Editing a minibinder against alcohol dehydrogenase

The target, alcohol dehydrogenase: MKALVYEGPGKISLENKPKPELQAPGDAVVRVTLTTICGTDLHIIKGDVPTCEPGRTLGHEGVGVIESVGAAVTSLKPGDHVLISCISSCGKCANCRRGMYSHCETGGWILGHRIDGVQAEYVRVPHAETSLYKVPPGVDEEALVMLSGVAPASQDTRTSLS

The starting binder, 80 residues long: QRILAALIEGRLIIFLLRDDGRVFQGTAELPDFDPDRIERILVRLVAADEESRRYRFRVTFVDADGVTVRDVTVTAEELQ

Predicted structure:
């Protein structure tokens, strides 16, 4: 699959990478349909995020269609349209139970940082049932991807591409 | 189709991935760019010409206050 890969400070490339596979029962594989660029991605590329290693697929904001789910995923199915949370959360650890999802013991800001992100054709989303949000059919997905931490001005400049 | 983009040291790079596997690339230089002033980058396809194999994008750079700090046009052509 095509992916936008961080290769170290000031370096990116469009690479062919293996299509992601399920690694845990709570995972989903999502076919990415729309992404955005956040200021955090710019800091990664500048080299200000040393925990993001070269070879990482970037991006943490997107929408897509579920391709497959792990055996523990029951509330989501292939073909569901979903918003991808920029914060992955297990919903079960002490921090998640306190509402501190960015401090999830096995999650937080991992997509496009600690694990491969959404700037690709496909992404593996861990903790899928608590990190993916179903989108009804016919909803404007460009408007939705902007709700994951969004500046209002984005809606005024977006096109309806299909 | 899918749109991927990155900004590297004042160079904007846009990729358009078609469902047929064809890839298009556009670039723009942004002198005096300060990445610390950018909250979000918006990429909008404004024209597509499949016969000429060109895609034109409008790219809007927005700060933390929602103010447009830059607006550029980028043309993407097929990458070999």
């Amino acid at each position: 699959m095509k992916a936008l890969v961080y290769e170290g400070p000031g370096k990116i490339s469009l690479e062919n990478k293996p299509k992601p596979e399920l690694q845990a029962p709570g995972d989903a594989v999502v076919r990415v349909t729309l992404t955005t660029i956040c200021g955090t991605d710019l800091h990664i590329i500048k080299g200000d995020v040393p925990t993001c290693e070269p070879g990482r697929t970037l991006g943490h904001e997107g929408v897509g269609v579920i391709e497959s789910v792990g055996a523990a995923v029951t509330s989501l199915k292939p073909g569901d349209h979903v918003l991808i949370s920029c914060i992955s959360s297990c919903g079960k650890c002490a921090n998640c139970r306190r509402g501190m999802y960015s401090h999830c013991e096995t999650g937080g800001w991992i997509l496009g940082h600690r694990i491969d992100g959404v700037q690709a054709e496909y992404v593996r989303v861990p903790h899928a049932e608590t990190s993916l949000y179903k989108v009804p059919p016919g909803v404007d997905e460009e408007a939705l991807v902007m709700l994951s931490g969004v500046a209002p001005a984005s809606q005024d400049t977006r096109t309806s591409l299909s | 189709q899918r749109i991927l983009a990155a900004l590297i040291e004042g160079r904007l790079i846009i990729f358009l991935l078609r469902d047929d596997g064809r890839v298009f690339q556009g670039t723009a230089e942004l002198p005096d760019f300060d990445p610390d002033r950018i909250e979000r980058i918006l990429v909008r396809l404004v024209a597509a010409d499949e016969e000429s194999r060109r895609y034109r994008f409008r790219v809007t750079f927005v700060d933390a206050d929602g103010v447009t700090v830059r607006d550029v046009t980028v043309t993407a052509e097929e990458l070999q």

The site spans the target's strands around Leu4, Leu14 and Val32, loops around Ile37 and Gln119, and helices around Leu42 and Met146. All structures and outcomes here are computed, not measured. Each trial edits the incumbent, the best design so far, beginning with a binder that cannot be placed reliably on the target.

Is L17F expected to increase the binder's affinity? No, a decrease is expected. A larger, aromatic side chain replaces leucine in the binder's second strand, but neither version docks convincingly, so contacts cannot explain the drop.

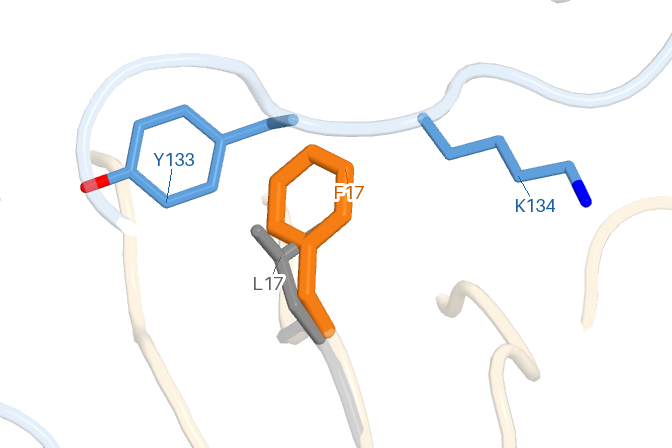
L17F near target Tyr133 and Lys134, with the old binder laid onto the new pose, the old side chain gray, the new one orange and target residues blue. These views use one predicted model apiece and draw its polar contacts as dashes; the text goes by what most predictions agree on, which may be fewer bonds.

Is the L42I variant predicted to be a stronger binder? No, it should bind about as well. The edit moves a branch point in the binder's fourth strand without changing size, and the placement stays uncertain.

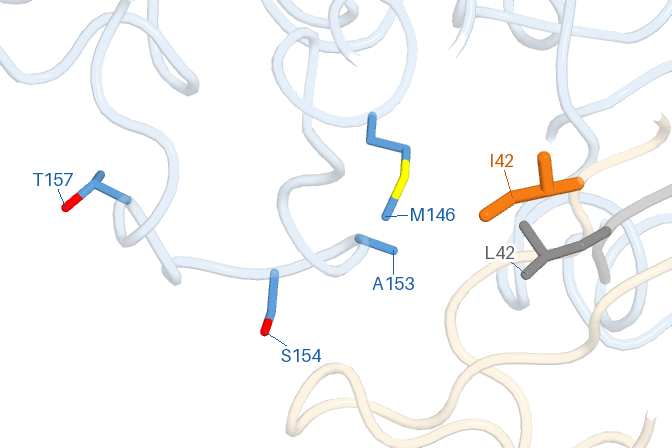
L42I with target Met146, Ala153, Ser154 and Thr157.

Does A6L+F15I bind better or worse than the incumbent in the prediction? Worse. The binder's first strand gains bulk and its second loses a ring. With no dependable pose, neither edit can be singled out.

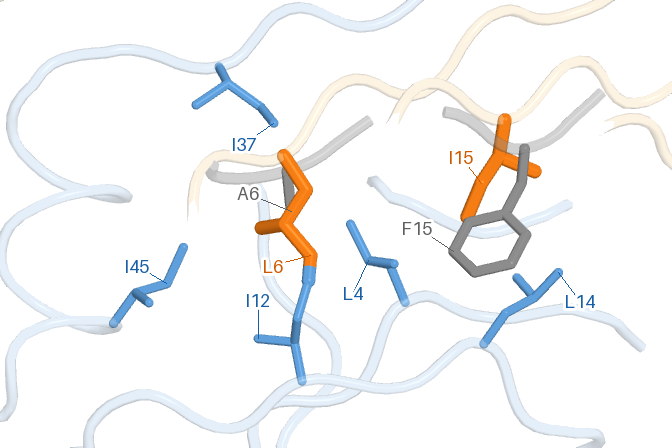
A6L+F15I with target Leu4, Ile12, Leu14, Ile37 and Ile45.

Is D36Q+I41A+L45K expected to raise affinity? No change is expected. A binder loop loses a negative charge, while the fourth strand trades two large hydrophobic residues for alanine and lysine. The binder still finds no settled position, and the start remains the incumbent.

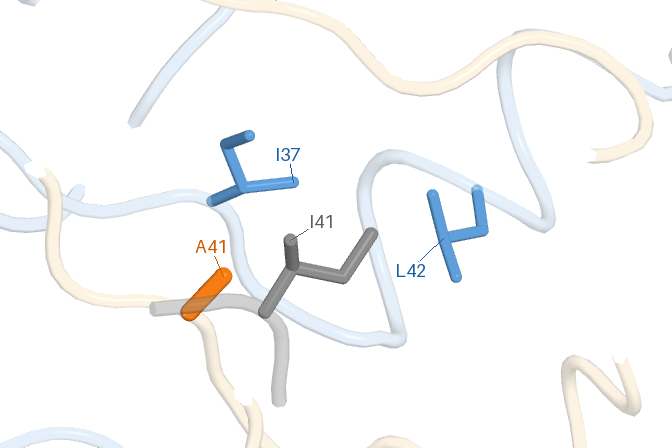
I41A with target Ile37 and Leu42.

Is R2E+L7E a stronger binder in the model? Yes, stronger, and it becomes the incumbent. A credible pose now appears. Binder Glu2, in the first strand, rests against target Val32 and hydrogen bonds to the backbone of target Glu121. Binder Glu7, in a loop, only grazes target Leu42 and Ile45. Glu2 makes the clearer contacts, but the paired edits must share the credit.

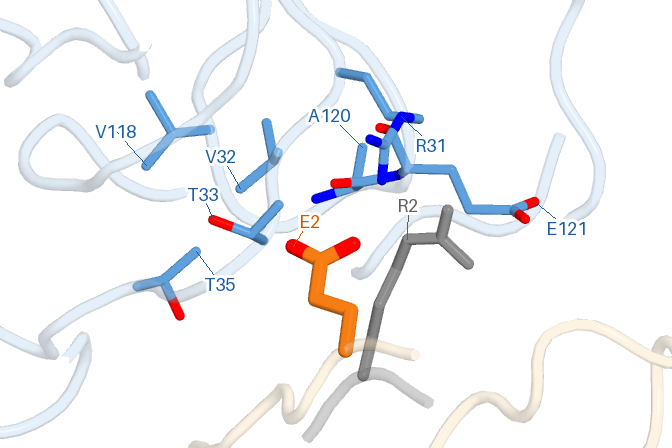
R2E with target Arg31, Val32 and Glu121.

Would I8K+E39Y+R40S be predicted to bind better or worse? Worse, and the pose becomes uncertain. In the incumbent, the binder's loop residue Ile8 touches target Gly10 and Ile12. In its fourth strand, Glu39 makes a backbone hydrogen bond with target Gly39, and Arg40 forms a salt bridge with target Glu61. Serine cannot keep that bridge, and lysine may suit the nonpolar contact poorly, but the causes are not separated.

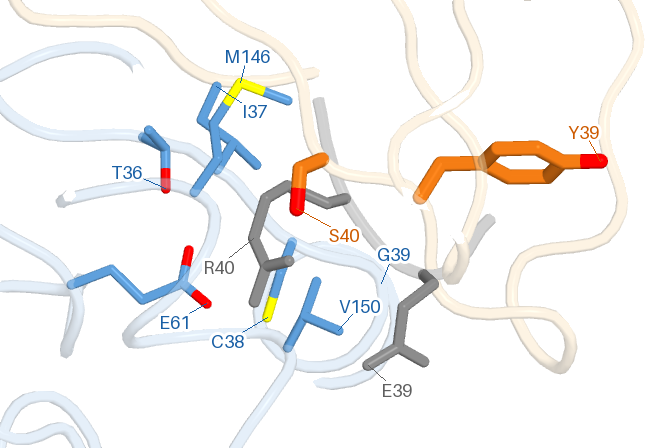
R40S and E39Y with target Thr36, Gly39, Glu61 and Met146.

Is L4S expected to increase affinity? No, a large decrease is expected. Binder Leu4, in the first strand, lies against target Gln119, and with serine there the binder loses its defined placement. A small polar side chain probably cannot fill the space that leucine occupies.

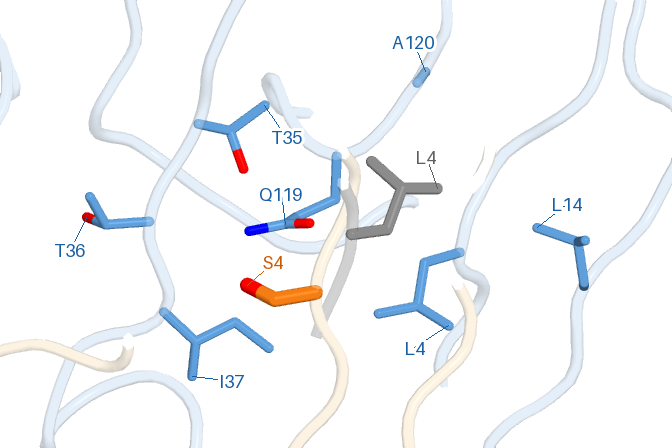
L4S with target Leu4, Gln119 and Ala120.

Is V23L a stronger binder by prediction? No, a far weaker one. Binder Val23, in the third strand, meets target Leu14, whereas the variant has no reliable pose. Leucine is also hydrophobic, so the likelier problem is its extra length or its lower preference for strands.

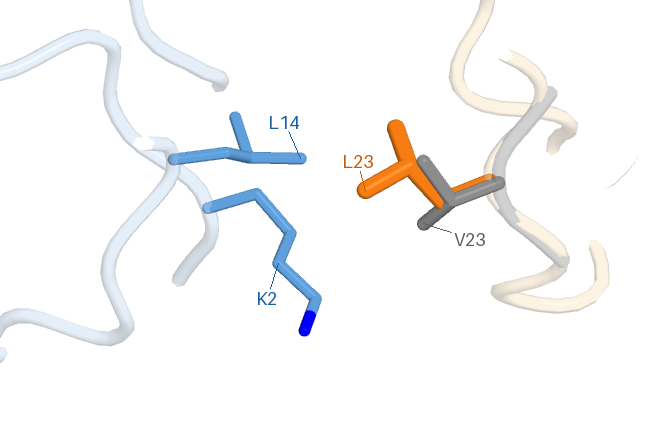
V23L laid onto the earlier design's pose, with target Lys2 and Leu14.

Does modelled binding improve or drop with E7M? It improves, and this variant is the new incumbent. Where glutamate only brushed target Leu42 and Ile45, binder Met7 settles against that leucine, plausibly because a flexible, uncharged chain suits the nonpolar surface. Binder Leu4 also gains contact with target Ala3 and Ala120, and binder Glu2 with target Glu121. The gain comes even though binder Asp36 loses its salt bridge to target Lys46, and binder Ile38 and Ile41 lose contact with target Leu42.

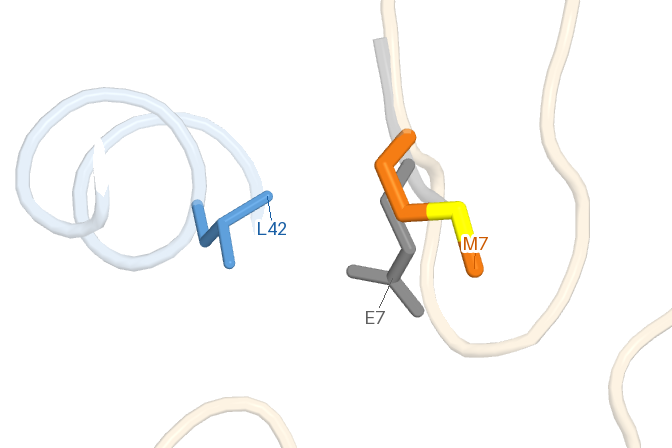
E7M with target Leu42.

Is E2R+I8P+L30I expected to increase affinity? Yes, an increase is expected, and all three edits carry forward. Restored binder Arg2 lies against target Glu121 as the glutamate did, now with the opposite charge, though it also sits near the positive target Arg31. Binder Pro8 keeps target Ile12 but gives up isoleucine's contacts with target Gly10 and Ile45. Binder position 30, in a loop, makes no lasting target contact either way.

Elsewhere, binder Glu9 reaches target Gly10, binder Asp36 hydrogen bonds to target His43, and binder Ile38 regains target Leu42. Proline may stiffen its loop helpfully, but no edit is tested alone.

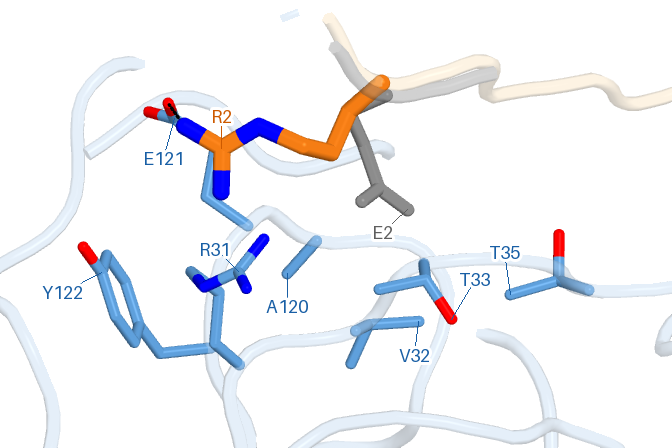
E2R with target Arg31, Val32 and Glu121.

Is E9D+Q25E+R53N predicted to be a stronger binder? No, it should bind about as well, so the incumbent stays. The shorter Asp9 in the binder's loop only skims target Gly10, which glutamate touches more fully. Binder positions 25 and 53, in the third and fifth strands, have no consistent target contact before or after.

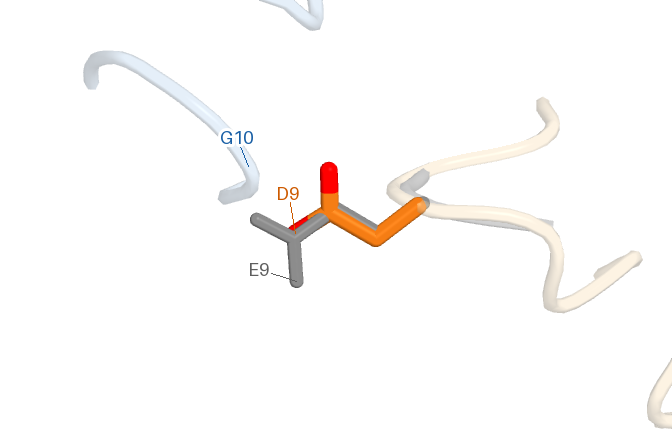
E9D with target Gly10.

Does E9D+R53N come out better or worse than the incumbent? Neither; predicted binding is about the same. Binder Asp9 again loosens the contact with target Gly10. Binder Pro35 picks up target Lys46, while binder Arg2 loses target Glu121. Comparison with the previous trial suggests that Q25E matters little.

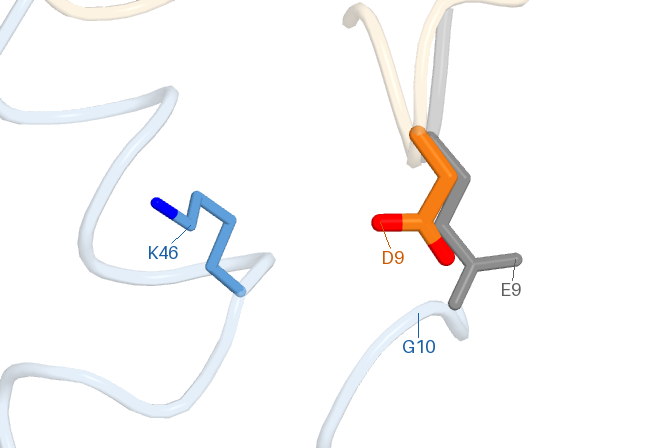
E9D with target Gly10 and Lys46.

Is E39V expected to raise affinity? No change is expected, and the edit is not kept. Binder Val39 makes the same backbone hydrogen bond with target Gly39 as glutamate does. That bond needs no particular side chain, which probably explains why valine is tolerated.

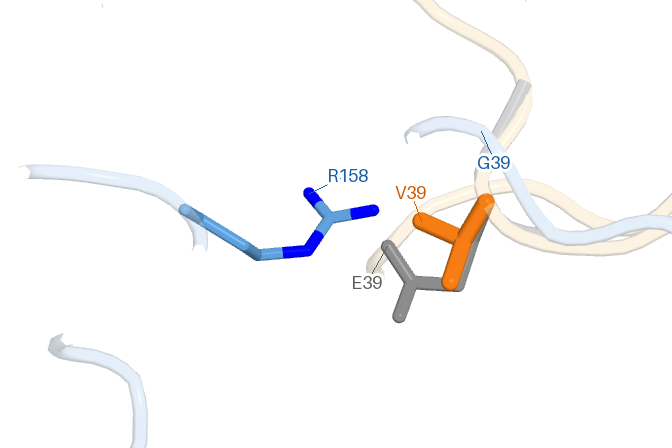
E39V with target Gly39 and Arg158.

Is L4I a stronger binder in the model? No, it is far weaker. Binder Leu4 nestles among target Ala3, Leu4, Gln119 and Ala120, and isoleucine keeps all but Ala3. That small loss hardly explains so large a drop. Together with the serine result, it suggests that this position needs leucine's shape as well as its hydrophobic bulk.

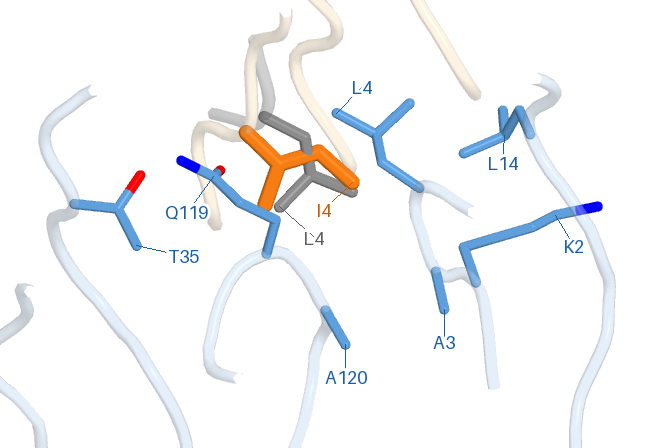
L4I with target Ala3, Leu4, Gln119 and Ala120.

Would A6R+M7W bind better or worse, as computed? Far worse. Binder Ala6 sits at the edge of contact with target Leu4, Ile12, Ile37 and Ile45, and binder Met7 leans on target Leu42. The variant no longer docks convincingly. A long, charged arginine may be unwelcome in this hydrophobic patch, and tryptophan may be too bulky; either or both could be responsible.

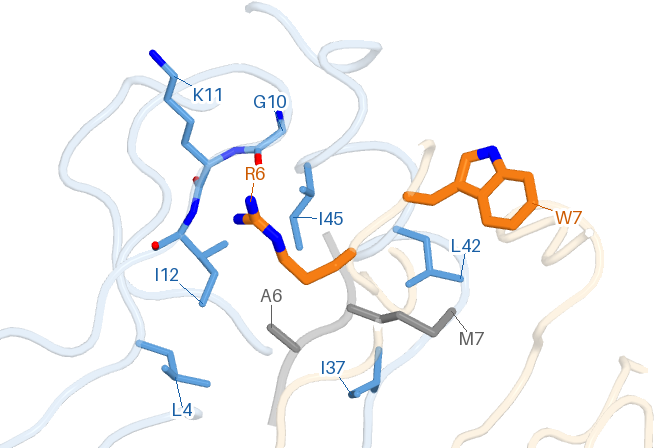
A6R+M7W laid onto the earlier design's pose, with target Leu4, Ile12, Ile37, Leu42 and Ile45.

Is E9D+L17V+L42V expected to increase affinity? No, a large decrease is expected. Binder Val17 keeps target Lys2 but loses Glu121, and binder Val42 keeps target Thr36 but loses Met146. Binder Asp9 again just grazes target Gly10, while binder Val23 gains contact with target Leu14. Since variants carrying E9D changed little earlier, the shortened reach of one or both new valines is the likelier cause.

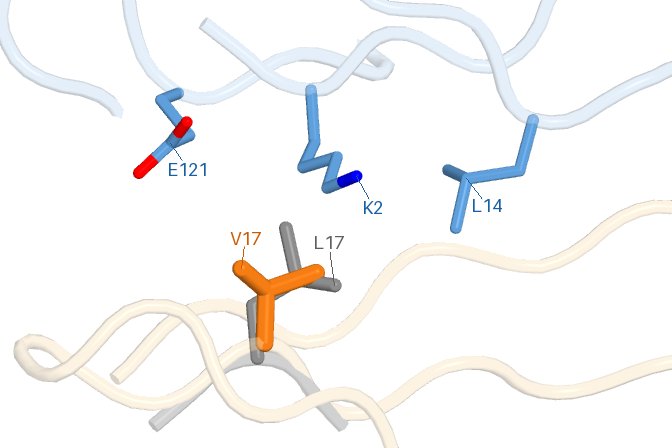
L17V with target Lys2, Leu14 and Glu121.

The best design overall is the one produced by E2R+I8P+L30I: QRILAAMPEGRLIIFLLRDDGRVFQGTAEIPDFDPDRIERILVRLVAADEESRRYRFRVTFVDADGVTVRDVTVTAEELQ

With Arg2 restored, it differs from the start by L7M+I8P+L30I. It is predicted to bind far better than the start, through a confidently modelled interface.

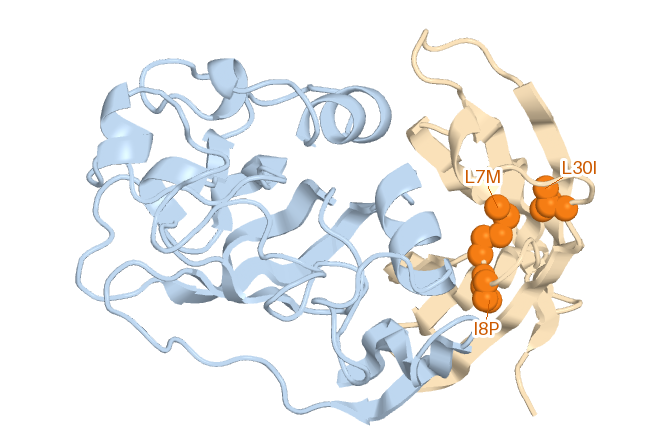
The whole final complex, with the target pale blue, the binder pale orange and side chains that differ from the start as orange spheres.

What does this target want from a binder? The predictions favor a hydrophobic face of closely fitted side chains. Binder position 4 does best as leucine, against target Ala3, Leu4, Gln119 and Ala120. Position 7 favors a flexible nonpolar chain such as methionine against target Leu42. Binder Pro8 and Ile13 cover target Ile12, and binder Phe15 covers target Leu4 and Leu14. Leucines at binder positions 17 and 42 reach target Glu121 and Met146, respectively.

The binder's fourth strand adds backbone hydrogen bonds, from position 39 to target Gly39 and from position 41 to target Ile37. Its Arg40 and Arg44 form salt bridges with target Glu61 and Glu142, though neither is tested alone. Binder positions 9, 25 and 53 tolerate the edits tried, and position 39 accepts valine.

The predictions argue against serine or isoleucine at binder position 4 and leucine at 23. Less certainly, because the edits come in groups, they also discourage enlarging positions 6 and 7, shortening 17 and 42, and removing Arg40.